# Mutating a minibinder against a Lysobacter immunity protein

The target was an Immunity protein 35 domain-containing protein from Lysobacter, possibly a single domain of it.

Target sequence: MAAIDFEAARHLAQTRIASHAHLGQDEFVLVPEHTRETARGWVFFYNSREFVETGNASAMLAGNGPILVERDGTVIDLPTHCDWEEAIRTP

Starting binder, 64 residues: SVNQRFRKVAKWLQKKGINPELIEPIEIIKFLEELIKKLEKEAKTEEDFEILELAKEVRNYLRQ

Backbone model:
Amino acid sequence: MAAIDFEAARHLAQTRIASHAHLGQDEFVLVPEHTRETARGWVFFYNSREFVETGNASAMLAGNGPILVERDGTVIDLPTHCDWEEAIRTP
Amino acid sequence: SVNQRFRKVAKWLQKKGINPELIEPIEIIKFLEELIKKLEKEAKTEEDFEILELAKEVRNYLRQ
């Protein structure tokens, strides 16, 4: 039940986005400047490595809901259709 | 896949000199809503209508 630290949360988020990248041949990466820390935990944003490195919109992901990692280590995919702040106010 | 459909829309935009940088999925929905409005008024070519349909499909998928 111990709270995890940021580095553990980041690793959990990296693992979750790698699982989303399965057959697509893309590599997904976190966008660290967009990470939000809240009382509930951390919200991580991600995209394809190509988009992050080049800005090429044709590499940009569309189905990349943010990842909430709660302080107990629970990993939650947030929906694509609402603000992350609203999404984390509901259980 | 939704990413393949969105990539077609993005490539079409790039041919027109538009390279959006949208990080959060809600930004993508908002962008697509405006693009759909514009194309519904201005689409003329078969390609324009194909892009309109793809934009709607991606928007609808993300709104689920």

None of these binders was made or assayed, so all structures and binding outcomes are computed predictions.

The site had three parts. The binder's first helix lay along a target loop running from Gly55 to Pro66. The binder's own loop, residues 19 to 24, reached from there to the target's aromatic His34, Phe45 and Phe51. The start of the second helix and the binder's C-terminal end met target Thr80, His81 and Cys82. Each step mutated the incumbent, the best design up to that point.

## 1. N3H+R7K+P20V+I29E

The N3H+R7K+P20V+I29E variant's predicted grip on the target was far looser than before. In the starting binder, Asn3 hydrogen-bonded to the backbone of target Ala62, Arg7 formed a salt bridge with target Asp26, and Pro20 and Ile29 rested on target Ala57 and His81, respectively. The variant could not be placed reliably, and no single mutation could be blamed.

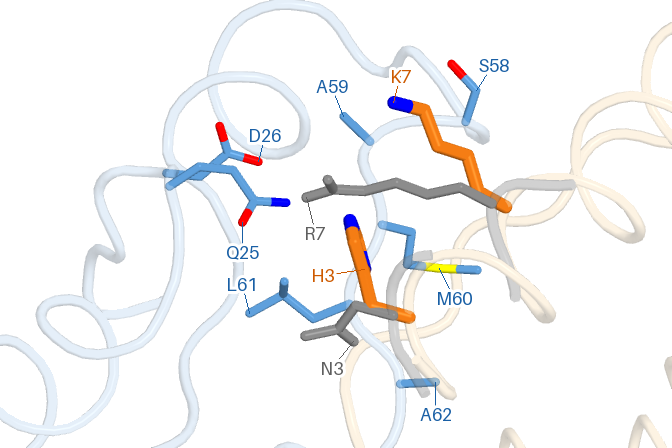
N3H and R7K near target Asp26, Ser58 and Ala62, with old side chains gray, new ones orange and target residues blue. Here and below, any dashes link polar atoms that lie close in one sampled model; the text goes by what most predictions agree on, which may be fewer bonds.

## 2. Q14E+L22F+E24D+I26E

Basically, Q14E+L22F+E24D+I26E pushed predicted binding sharply downward. The original residues had touched target Asn56, Met60, Phe45, His81 and Cys82, while the variant's binding mode was uncertain. Added negative charge near target Asp83 may have hurt, though the four mutations could not be separated.

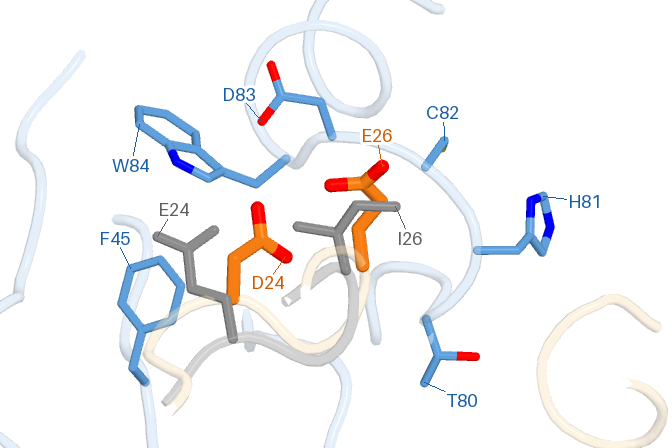
I26E and E24D beside target Phe45 and Thr80 through Trp84.

## 3. P20A

The modelled interface after P20A was plausibly less stable. Binder Pro20 had sat against target Ala57, and no dependable arrangement emerged with alanine. Proline restricts the backbone, so its replacement may have loosened the binder loop as well as shrinking a nonpolar contact.

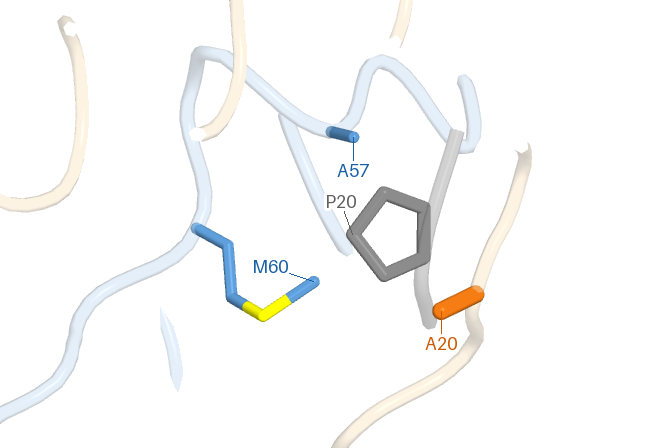
P20A beside target Ala57 and Met60.

## 4. R7K

R7K, when placed alone in the incumbent, shifted predicted binding very unfavorably. Binder Arg7 had reached from the first helix to both target Asp26 and the backbone of target Ser58. Lysine keeps the charge but lacks arginine's broad, branched hydrogen-bonding tip, and perhaps could not serve both partners. Its own contacts were unresolved.

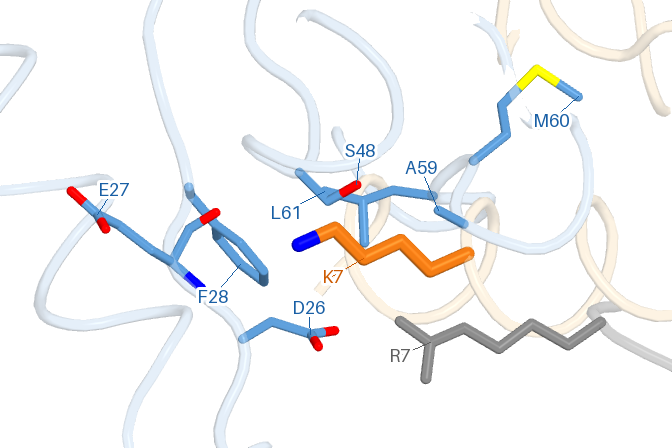
R7K overlaid on the earlier pose, near target Asp26, Phe28 and Leu61.

## 5. Q14K

The predicted affinity conferred by Q14K trailed the incumbent's by a wide margin. Binder Gln14, late in the first helix, had hydrogen-bonded to target Asn56. A longer, positively charged side chain may have suited that edge poorly, but there was no trustworthy pose to confirm it.

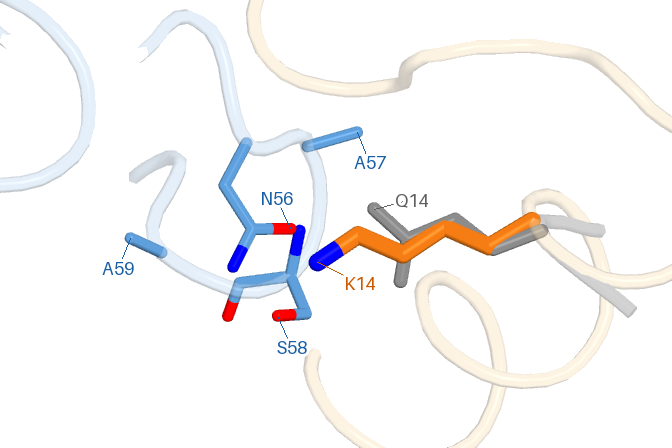
Q14K overlaid on the earlier pose, near target Asn56 through Ala59.

## 6. L62Q

The L62Q variant's computed grip was much looser than before. From the third helix, binder Leu62 had nestled against target Ala62 and Thr80, with a backbone hydrogen bond to the latter. The variant's placement was unclear, but covering a polar amide in that spot would probably be costly.

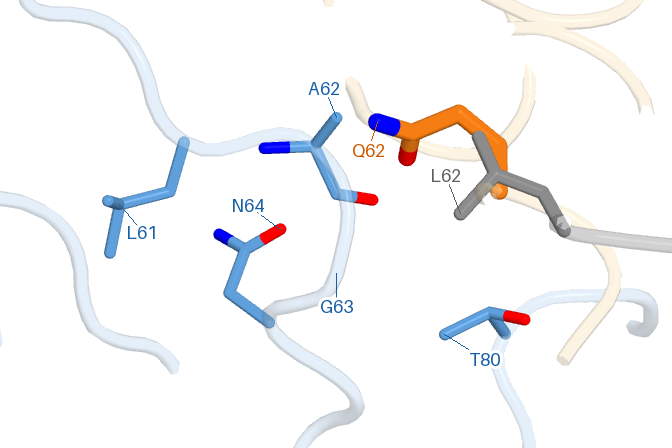
L62Q overlaid on the earlier pose, near target Ala62, Gly63 and Thr80.

## 7. E21M

E21M pushed predicted binding steeply downward. Glu21 in the binder loop had leaned on target Phe51, and the methionine variant found no convincing position. Methionine usually suits an aromatic neighbor, so the contacts did not explain the loss.

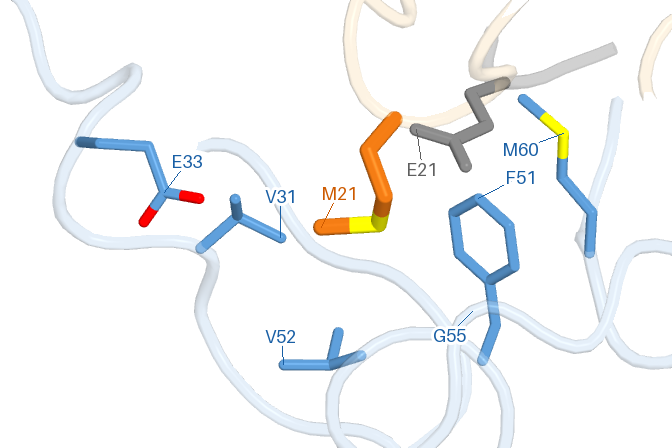
E21M near target Glu33, Phe51 and Met60.

## 8. N3W+N19S+P20L+I29T

The modelled interface after N3W+N19S+P20L+I29T was plausibly far less stable. Binder Asn3 and Asn19 had both hydrogen-bonded to the target's backbone, while Pro20 and Ile29 supplied nonpolar contacts. Losing both amides and the proline may have undone the fit to the target loop, although the new geometry was too uncertain to tell.

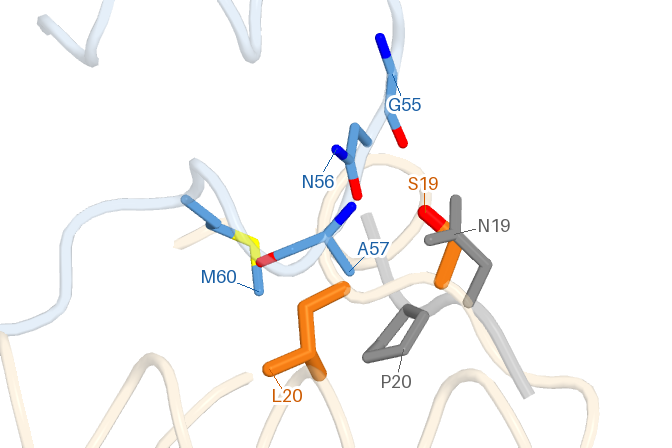
N19S and P20L overlaid on the earlier pose, near target Gly55, Ala57 and Met60.

## 9. N19Y

N19Y, when placed in the incumbent, unfavorably shifted predicted binding. Binder Asn19 had hydrogen-bonded to the backbone of target Gly55 and Ala57, a close-range role that a bulky ring probably could not fill. The variant had no reliable pose, and the starting design remained the incumbent.

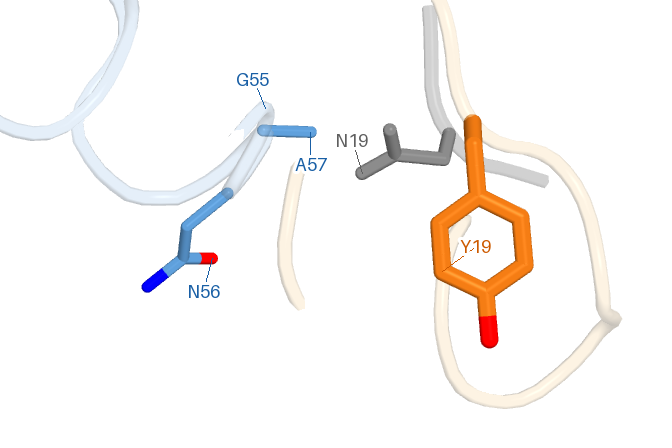
N19Y beside target Gly55, Asn56 and Ala57.

## 10. L22F

The predicted affinity conferred by L22F exceeded the incumbent's, and the mutation was kept. Both side chains at this binder loop position touched target Met60, but an aromatic face may have matched methionine better. Binder Ile23 moved from target Phe51 to Phe45, and binder Gln14 gained a hydrogen bond to target Ser58. The improvement came even though binder Arg7 lost its salt bridge.

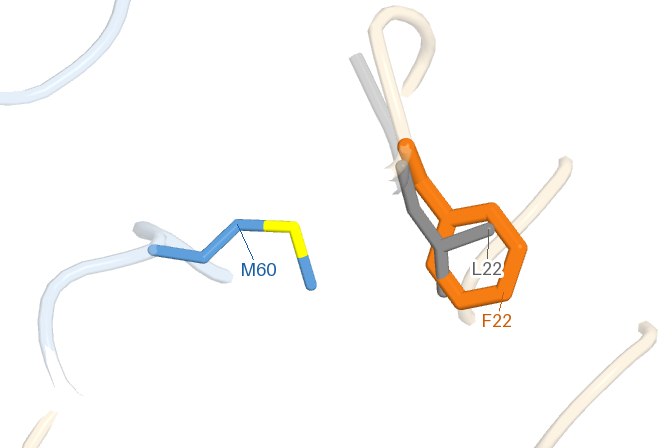
L22F beside target Met60.

## 11. E21N

The E21N variant's predicted grip was looser than before. Asparagine still touched target Phe51, but the newly gained contacts of binder Gln14 and Ile23 disappeared, as did the packing of binder Asn19 against target Ala57, which Gln14 now touched. The cost seemed to lie in how the surrounding residues settled.

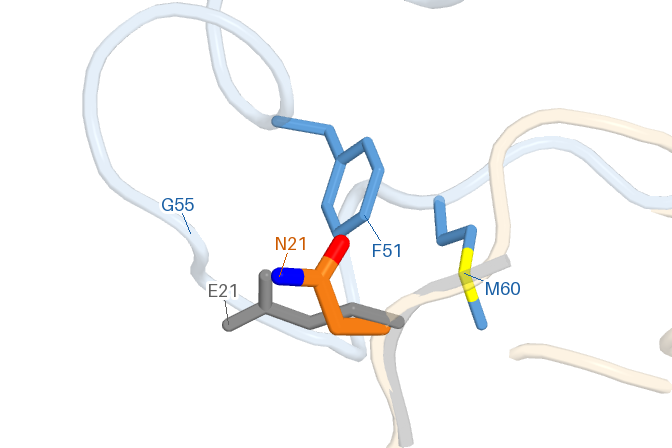
E21N near target Phe51, Gly55 and Met60.

## 12. E24A

Basically, E24A pushed predicted binding upward, and it joined L22F in the incumbent. Alanine retained the binder loop's contact with target Phe45 while removing a negative charge that, in this pose, lay close to target Asp83. Easing that repulsion may have helped the second helix settle: binder Pro25 now touched target Gly65, and binder Ile26 made a backbone-to-backbone hydrogen bond with target Thr80. Binder Gln14 lost its bond to target Ser58.

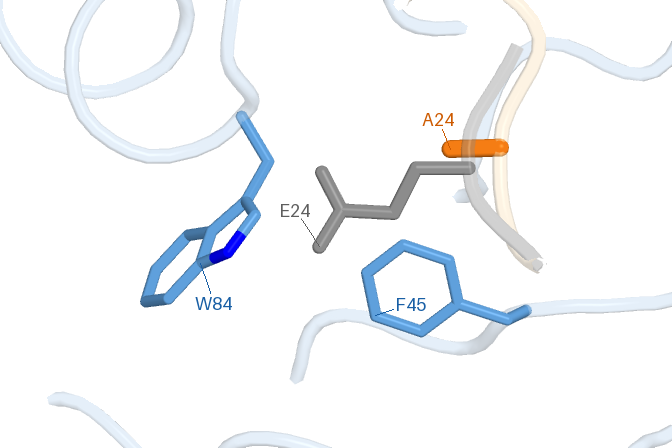
E24A beside target Phe45 and Trp84.

## 13. N19D

The computed interface after N19D was plausibly less stable. Aspartate only grazed target Gly55 and Ala57, where asparagine had made hydrogen bonds, and binder Ala10 and Pro20 also came off Ala57. Aspartate has nearly the same shape but cannot donate a hydrogen bond to a backbone carbonyl, which suggested that the amide mattered.

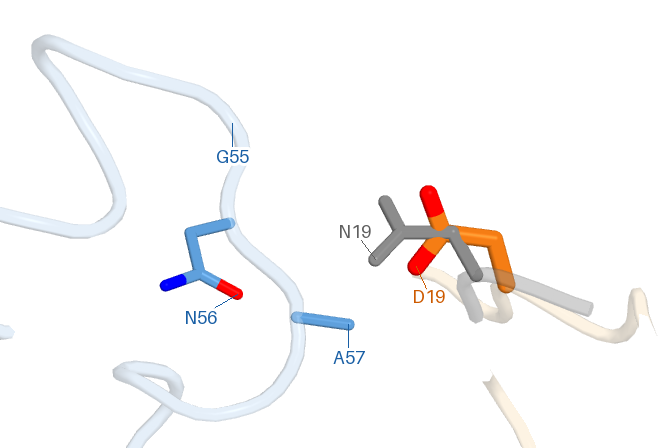
N19D near target Gly55, Asn56 and Ala57.

## 14. N19Q

N19Q, when placed in the incumbent, shifted predicted binding very unfavorably. Glutamine kept the amide but made no lasting target contact, and new packing by binder Gln14 and Pro20 did not compensate. One extra methylene apparently put the amide out of register with the target backbone, so length seemed to matter alongside chemistry.

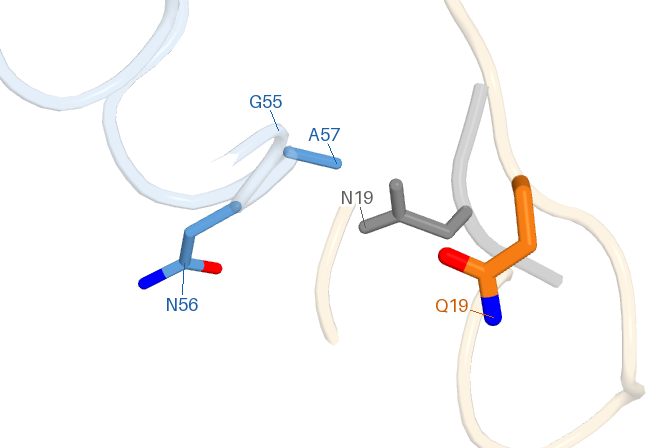
N19Q with target Gly55, Asn56 and Ala57.

## 15. R7K+E21V+A24E+I26F

The predicted affinity conferred by R7K+E21V+A24E+I26F exceeded the incumbent's, and all four mutations were carried forward. Binder Val21 touched target Ala57 and Met60 as well as Phe51. The restored Glu24 kept target Phe45 and now lay against target Trp84, hydrogen-bonding to its backbone. Binder Phe26 kept the bond to target Thr80, while its packing moved from target His81 and Cys82 to Cys82 and Asp83. Binder Lys7 touched target Ser58 without arginine's hydrogen bond.

No mutation could be credited alone, but two earlier lessons appeared to depend on context. Lysine may have been tolerable because the salt bridge had already gone, and glutamate because it had found a partner.

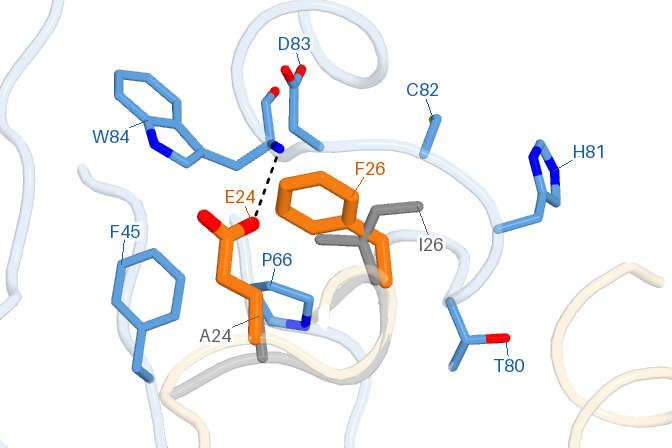
I26F and A24E near target Phe45, Cys82, Asp83 and Trp84.

## 16. F31Y

The F31Y variant's predicted grip was tighter than before, making it the incumbent. Neither ring at this position in the binder's second helix made sustained contact with the target, and binder Gln14 lost its hydrogen bond to target Asn56. The contacts left the gain unexplained.

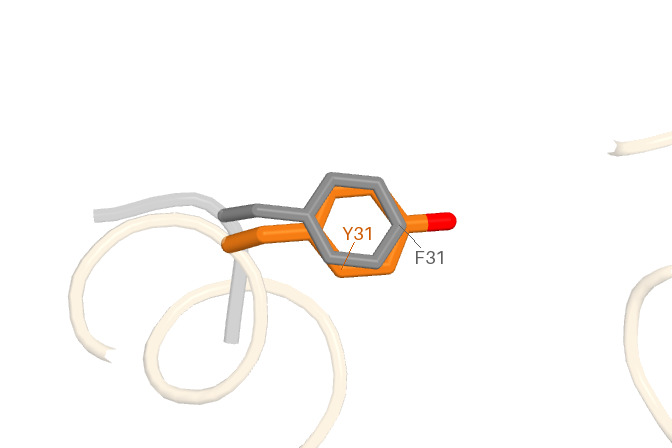
F31Y, with no target residue close enough to draw.

## 17. Q14E

Basically, Q14E pushed predicted binding nowhere, and it was not kept. By now binder Gln14 only brushed target Asn56, Ala57 and Ser58, and glutamate brushed Ser58 alone. With the hydrogen bond already absent, there was probably little to lose.

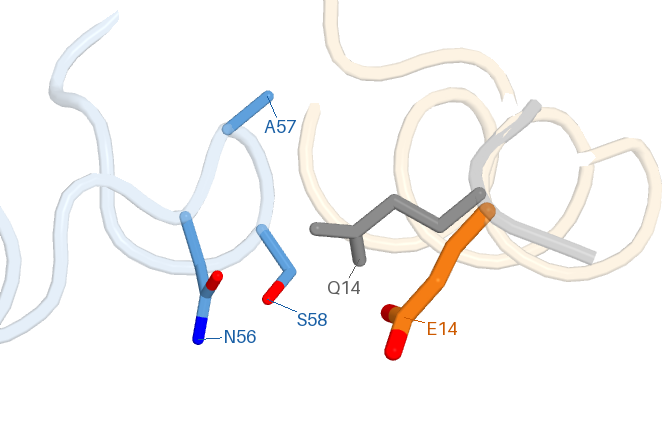
Q14E near target Asn56, Ala57 and Ser58.

## 18. F26E

The modelled interface after F26E was plausibly far less stable. In the incumbent, binder Phe26 covered target His81, Cys82 and Asp83. Glutamate lost His81 and the backbone bond to target Thr80, while binder Glu24 let go of target Trp84 and binder Val21 left target Met60. A few contacts gained elsewhere did not offset this. Replacing a nonpolar ring with an acid beside target Asp83 was the likely cause.

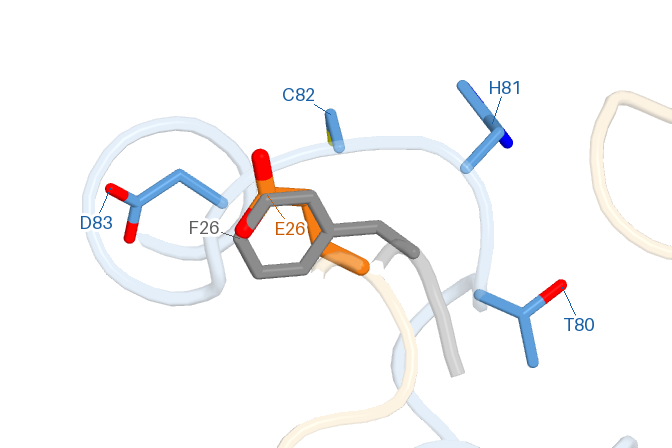
F26E beside target Thr80 through Asp83.

## The resulting design and what this target wants

The best design came from step 16 and was predicted to bind far better than the start. It carried R7K+E21V+L22F+I26F+F31Y, with position 24 back at glutamate.

Final sequence: SVNQRFKKVAKWLQKKGINPVFIEPFEIIKYLEELIKKLEKEAKTEEDFEILELAKEVRNYLRQ

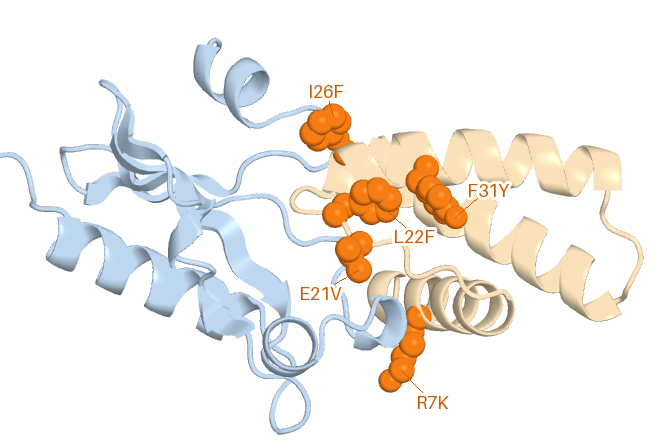
The whole final complex, with the target pale blue, the binder pale orange and side chains that differ from the start as orange spheres.

The predictions favor hydrogen bonds to the target's backbone, surrounded by nonpolar packing. The clearest preference is for binder Asn19 against target Gly55 and Ala57, where aspartate, glutamine and tyrosine all fell short. Single mutations also support keeping binder Pro20 on target Ala57 and a nonpolar binder Leu62 by target Thr80.

The favored design sets a compact Val21 against target Phe51, Ala57 and Met60, and an aromatic Phe26 over target His81 to Asp83, though these arrived in the same step. Binder Asn3, Phe6, Ile23, Pro25, Ile28 and Ile29 supply much of the remaining interface but were never varied alone. Binder Phe22 and Tyr31 each improved predicted binding, yet neither held a steady contact in the final complex.

The predictions disfavor acid at binder position 26 and, in the backgrounds tried, lysine at 14 and methionine or asparagine at 21. Two choices appear to depend on the pose: binder Arg7 is best kept while it pairs with target Asp26, and binder Glu24 suits the site when it reaches target Trp84 without crowding target Asp83.